The target is an archaeal DUF5678 domain-containing protein.

Target sequence: MASCIIDEKTALNQLKSYGKNTSWCNNNERKIREEYGGKYIAVYGGKCIDSDDDVDKLYEKLRNQNIDVRKVLVKYIPPSNLIWIL

Starting binder sequence: SFLELFRRLESASPDEFREIATELFRELQRSAASKGDRAREYVSAFEETFRDFMDTFRHIAGKKGIKDVMEQLLHALEIIIAILMNA

Predicted structure:
């Protein structure tokens, strides 16, 4: 009973946490592109907690923090204002 | 089943991972659709997260960090599977 409730409750809380990260990215897309264009960002707790232009360095930095990396959203942010010339 | 696909995903090479993960998510969507509105809502709430992880996976193919994103995706899929099995 308790483990079943904790497992389901934990899973629902984590789904909510993933949703906070994606919502933050969607609601702040322009700001993120302006500040982090051309970089990888780490999003956790509904905010950017770190960034790097080298994804391997970003993961190394995350592993050195007291955080469960599995719960973090890592995303590449394309440079802003791309103009396509034929 | 999605449980069989998940076990395959746990042992997949990076080359196999994207295809198996995509098939697993499709099976989760089918399973949710047959279980009712609440299950459908949970998988729908997860869909954007899944796409974000898959985009990151595609973008970092061939880099060391690919193992890290595979681990993140496995954990996320395990979470939604746990929710669906209780729905």
């Amino acid at each position: 009973m308790a483990s079943c409730i904790i497992d389901e409750k934990t899973a629902l809380n984590q789904l909510k946490s993933y949703g906070k990260n994606t919502s933050w990215c969607n609601n702040n897309e322009r700001k993120i592109r302006e500040e982090y264009g051309g970089k990888y960002i780490a999003v956790y707790g509904g905010k950017c907690i770190d960034s790097d232009d080298d994804v391997d360095k970003l993961y190394e930095k995350l592993r050195n923090q007291n955080i469960d990396v599995r719960k973090v959203l890592v995303k590449y942010i394309p440079p802003s204002n791309l103009i396509w010339i034929l | 089943s999605f449980l069989e696909l998940f076990r395959r995903l746990e042992s997949a090479s990076p080359d196999e991972f994207r295809e198996i993960a995509t098939e697993l998510f499709r099976e989760l969507q089918r399973s949710a659709a047959s279980k009712g509105d609440r299950a459908r809502e949970y998988v729908s709430a997860f869909e954007e997260t899944f796409r974000d992880f898959m985009d990151t996976f595609r973008h970092i193919a061939g880099k060391k960090g690919i193992k890290d994103v595979m681990e993140q995706l496995l954990h996320a899929l395990e979470i939604i599977i746990a929710i669906l099995m209780n729905a």

All structures and outcomes here are computed predictions, and none has been measured in a laboratory.

The starting binder is the first reference, or best design so far. How does its mutant D52->E/I60->M/I79->L compare?

Prediction: The modelled interaction gets much weaker. In binder helix 3, E52 keeps the salt bridge to target K75, while M60 trades target Y40 for Y59. In helix 4, L79 adds target I6 and L15 to its contacts with A11 and Q14. These modest shifts do not explain so large a drop.

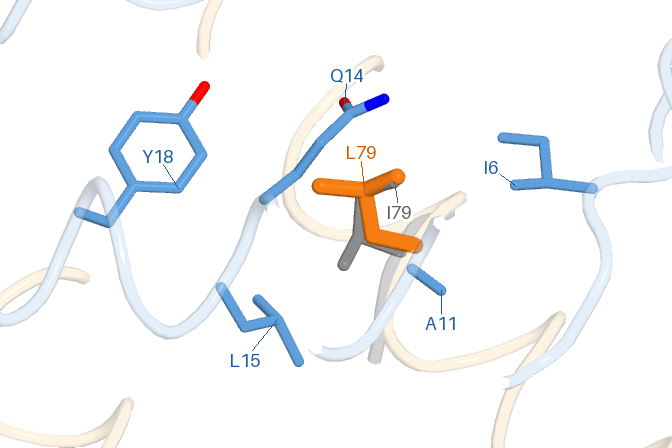
I79->L beside target I6, A11, Q14 and L15, with the old side chain gray, the new one orange and target residues blue. Here and below, any dashes link polar atoms that lie close in one sampled model; the description keeps to bonds found in a majority of the models.

What does H59->M/Q72->W/A76->N do to the reference?

Prediction: Affinity is predicted to be far lower, and the mutant cannot be placed reliably, so its contacts are unknown. In the reference, H59 hydrogen-bonds to target Y40, A76 sits against target Y18, and Q72 hydrogen-bonds to target Y59 and the backbone of V69 and V72. Tryptophan is unlikely to reproduce that network, though any of the three substitutions could be responsible.

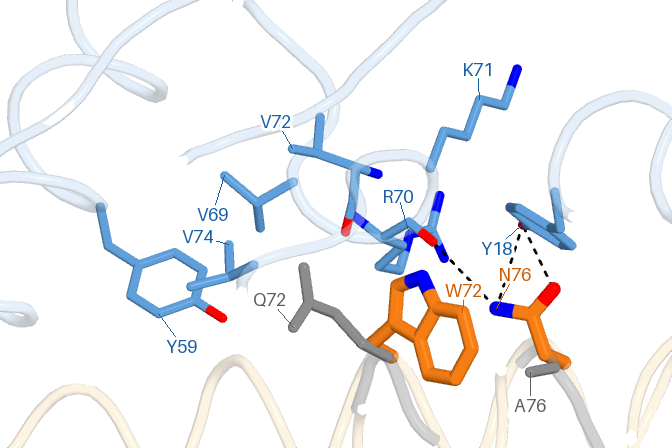
Q72->W and A76->N near target Y18, Y59, V69 and V72.

How does I60->L/K63->Y/I79->G fare?

Prediction: The modelled interaction weakens sharply. L60 still meets target Y40 and V55, and Y63, in a binder loop, still meets V55. G79, however, only grazes target I6 and A11, where isoleucine rested against A11 and Q14. Glycine removes nonpolar surface and tends to destabilize helices, making it a plausible but unproven cause.

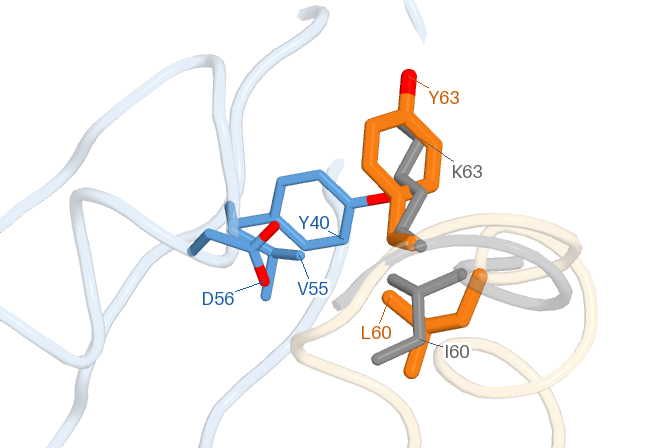
K63->Y and I60->L with target Y40, V55 and D56.

What follows from the single substitution H75->Y in helix 4?

Prediction: Predicted affinity is higher. Histidine lies against target R70 alone, whereas tyrosine also reaches Q14 and K71. The larger ring probably covers more of the hydrocarbon stems of these long polar side chains. This mutant becomes the reference.

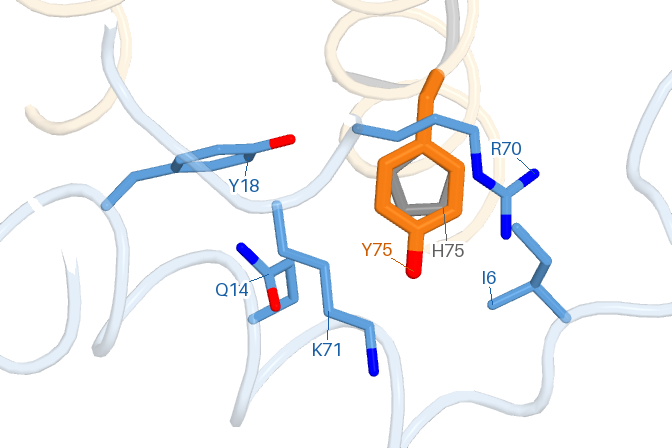
H75->Y among target Q14, R70 and K71.

What happens with Y75->R?

Prediction: The modelled interaction gets much weaker. Arginine keeps target R70 but gives up Q14 and K71, and binder Q72 stops packing against R70. Losing the ring is a likely cause, perhaps compounded by a positive charge next to target R70 and K71. Y75 stays.

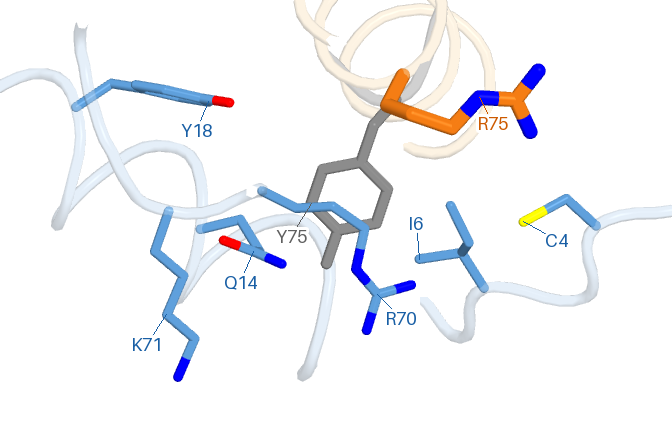
Y75->R near target Q14, R70 and K71.

How does R7->I/T56->Q/A76->M compare with the reference?

Prediction: Predicted affinity falls a long way. Position 7 makes no lasting target contact either way. In helix 3, Q56 leans on target Y40 and loses threonine's hydrogen bond to the backbone of target V74. M76 still meets target Y18, but binder T49 and F53 no longer do. The lost bond and crowding around Y18 could each contribute.

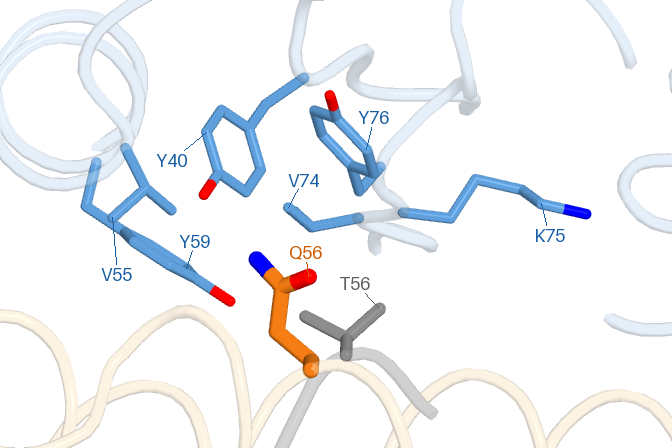
T56->Q beside target Y40, V74 and Y76.

What is the effect of D52->L/F53->V/E71->V?

Prediction: The modelled interaction is weaker. L52 touches target T22, L73 and K75 but cannot form aspartate's salt bridge with K75. V53 hardly reaches target L73, whereas phenylalanine covers both L73 and Y18. V71 gains contact with target R70, apparently too little to offset the losses in helix 3.

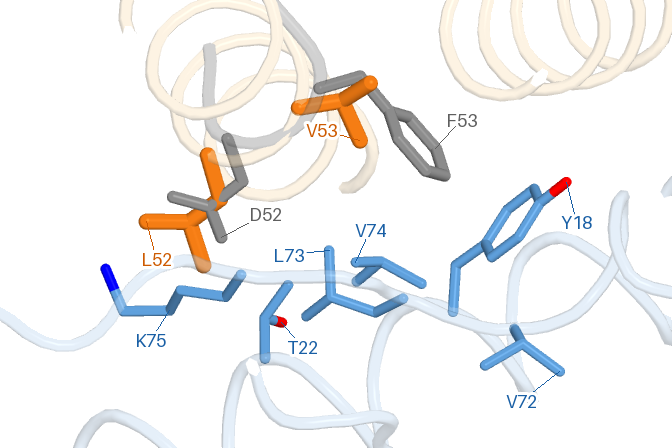
D52->L and F53->V facing target Y18, T22, L73 and K75.

What does Y75->S do?

Prediction: Predicted affinity is much lower. Serine retains only target R70, and binder F53 and Q72 lose their packing against target Y18 and R70, respectively. Because serine is uncharged and still has a hydroxyl, the result suggests that the ring is what this site needs.

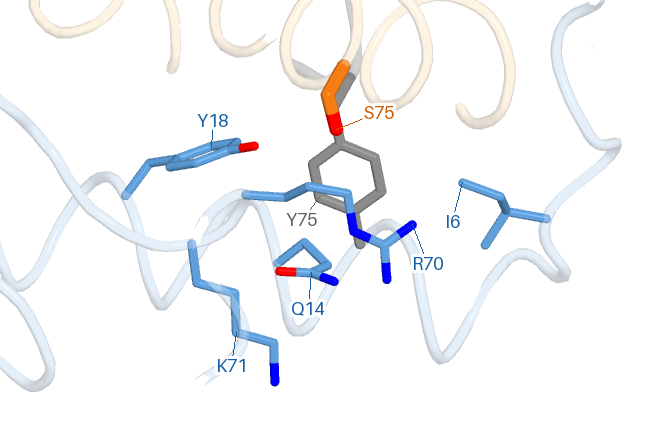
Y75->S near target Q14, R70 and K71.

How does the mutant E10->K/Y75->F/I83->V perform?

Prediction: Predicted affinity is about the same. F75 preserves the contacts with target Q14, R70 and K71. In helix 1, K10 gives up only a faint contact with target A2, and in helix 4 the shorter V83 keeps target A11 and L12 while losing L15. The combination is tolerated, but the reference stands.

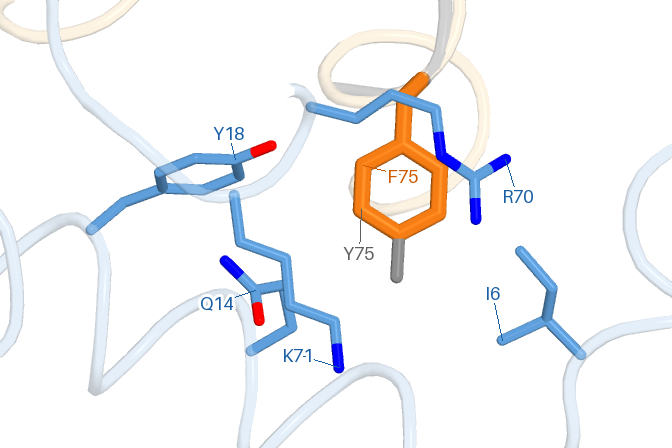
Y75->F against target Q14, R70 and K71.

What comes of T49->E/G65->Q/E78->Q?

Prediction: The modelled interaction gets far weaker. E49 keeps target Y18 and adds hydrogen bonds to target T22 and the G19 backbone. Q65 lies against target V55, D56 and Y59 but lacks glycine's backbone hydrogen bond to D56. Q78 keeps target I6 and loses S3. Burying larger polar groups may cost more than their new contacts return, though no substitution is tested alone.

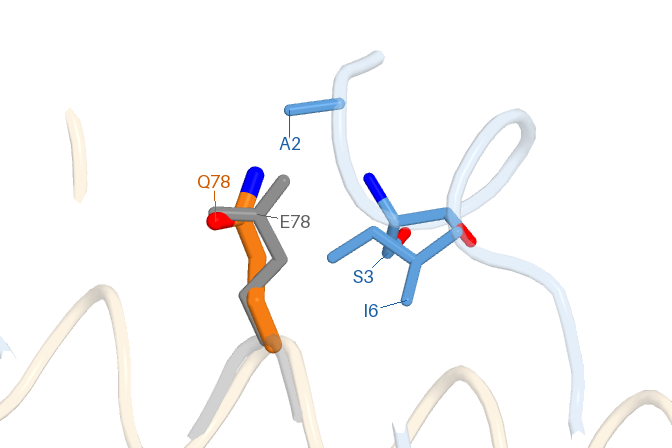
E78->Q near target A2, S3 and I6.

Does R7->W/K64->R/D68->F change the picture?

Prediction: The modelled interaction holds roughly steady. W7 picks up target M1, and R64 turns a marginal contact with target D56 into a salt bridge. F68 stays against target Y59 but loses the salt bridge to R63. The gains and the loss may cancel, and none of these substitutions is carried forward.

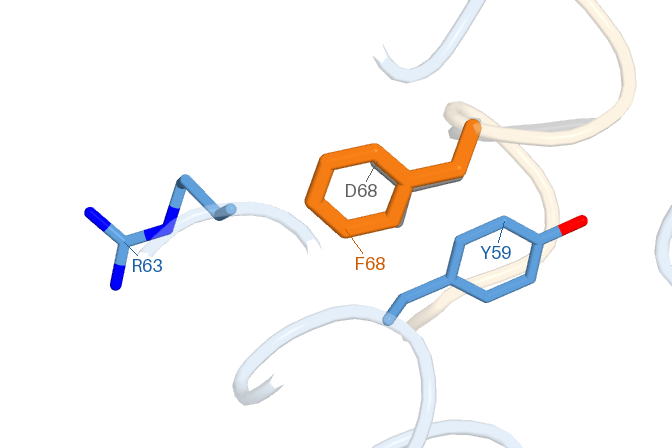
D68->F beside target Y59 and R63.

What about I83->L on its own?

Prediction: There is little change in predicted affinity. Leucine meets the same nonpolar target residues as isoleucine, A11, L12 and L15, so this patch seems to accept either shape. The reference keeps I83.

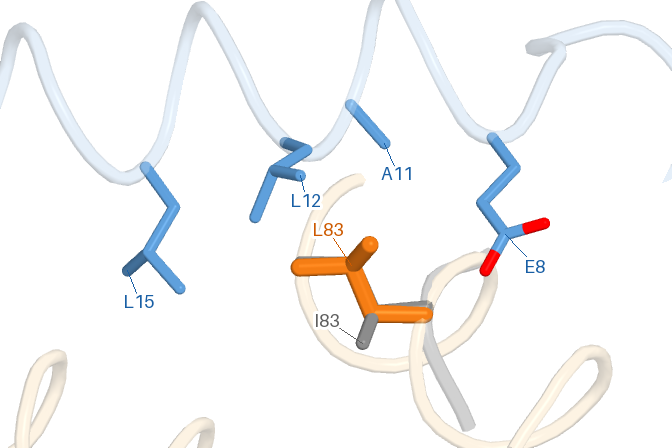
I83->L against target A11, L12 and L15.

How does A45->D/F46->L/I79->M fare?

Prediction: Predicted affinity is lower. D45 loses alanine's light touch on target L15. L46 still contacts target L15 and Y18, and M79 still contacts target I6, A11 and Q14. The contacts say little about the decline, although a new charge near nonpolar L15 or a poorer fit by either hydrophobic replacement could matter.

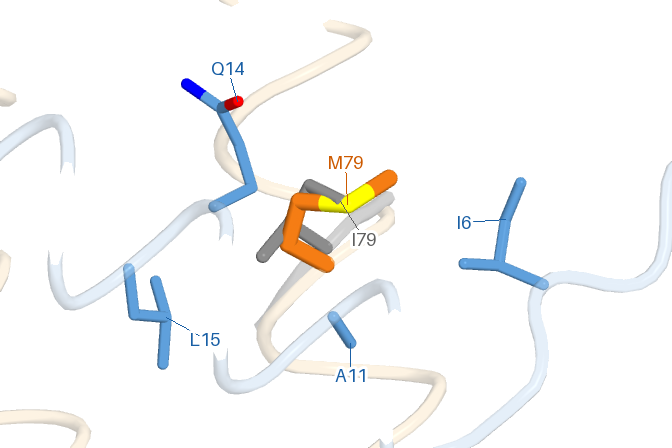
I79->M with target I6, A11, Q14 and L15.

What is the outcome of I60->V/G65->A/I79->V?

Prediction: The modelled interaction gets stronger. A65, early in helix 4, keeps the backbone hydrogen bond to target D56 and adds packing against V55 and Y59. V60 retains target V55 but leaves Y40, and V79 retains target A11 and Q14 but leaves I6. Alanine may fill a small gap and steady the helix, while the valines may let the surfaces settle together. The credit cannot be divided, and all three enter the new reference.

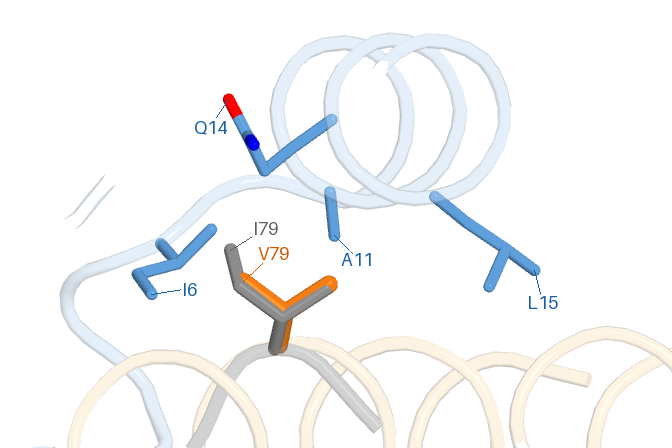
I79->V near target I6, A11 and Q14.

What does D68->E do to this reference?

Prediction: Predicted affinity barely moves. Glutamate, like aspartate, rests on target Y59 and forms a salt bridge with R63, whose flexible side chain probably accommodates the extra length. D68 is retained.

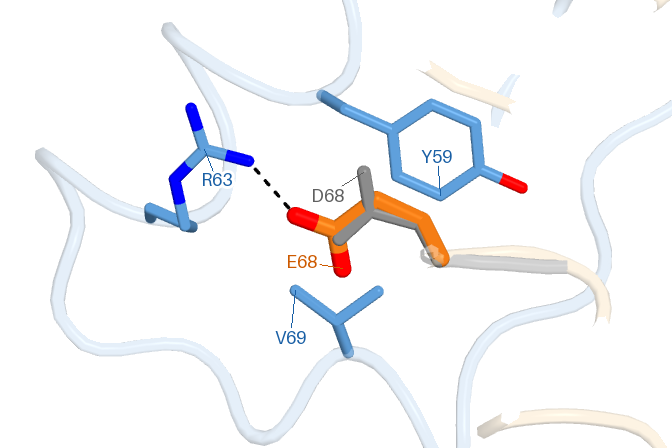
D68->E with target Y59 and R63.

How does A45->S compare?

Prediction: The modelled interaction is essentially unchanged. Both residues only brush target L15, so a small polar group at this edge of helix 3 appears to matter little. A45 stays.

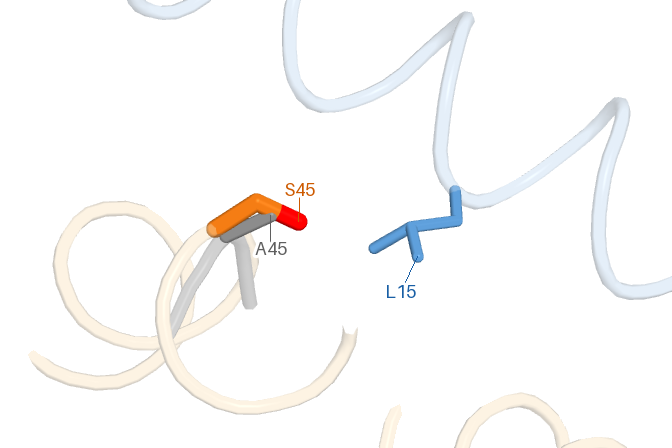
A45->S beside target L15.

What is the effect of Y75->F alone?

Prediction: Predicted affinity remains about level. Phenylalanine contacts target I6, Q14, R70 and K71, just as tyrosine does in this reference. The hydroxyl therefore looks dispensable, and the reference is unchanged.

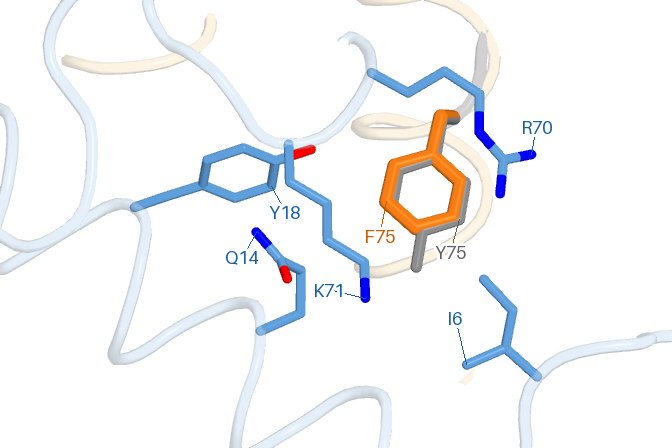
Y75->F among target I6, Q14, R70 and K71.

The best design overall is the starting binder with I60->V/G65->A/H75->Y/I79->V. Its interface is modelled with confidence, and its predicted affinity is much higher than that of the start.

Final binder sequence: SFLELFRRLESASPDEFREIATELFRELQRSAASKGDRAREYVSAFEETFRDFMDTFRHVAGKKAIKDVMEQLLYALEVIIAILMNA

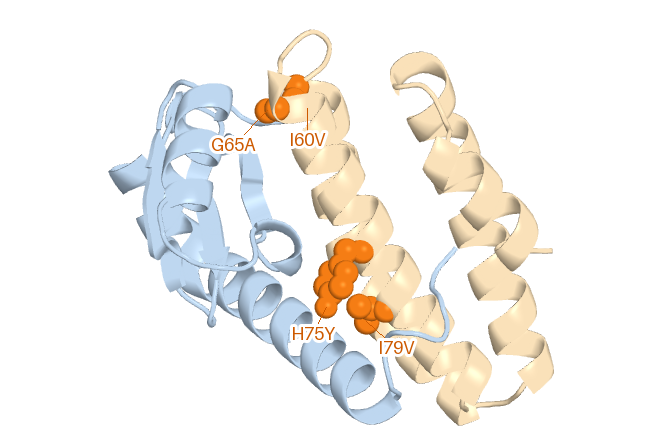
The final complex, with the target pale blue, the binder pale orange and the side chains that differ from the start as orange spheres.

What does this target want from a binder? The predictions favor an interface carried by helices 3 and 4, most clearly with a six-membered aromatic ring at binder position 75, against target I6, Q14, R70 and K71. Tyrosine and phenylalanine serve about equally, histidine does less well, and arginine and serine are best avoided.

The favored design covers the target's A11, L12, L15 and Y18 with hydrophobic side chains: Y42, F46, F53, A76, V79 and I83. Position 83 accepts isoleucine or leucine. Compact nonpolar residues at 60, 65 and 79 are favored as a set, whereas leucine or methionine at 60 or 79, glutamine at 65 and glycine at 79 appear only in mutants with lower predicted affinity.

The predictions also favor keeping the polar anchors: binder D52 paired with target K75, T56 bonded to the target V74 backbone, and Q72 bonded to target Y59 and the backbone of V69 and V72. That evidence is less direct, since each was replaced only alongside other residues. Binder position 68 takes either acidic residue opposite target R63. Enlarging side chains merely to touch more of the target is not favored, as several mutants gain contacts while their modelled interaction weakens.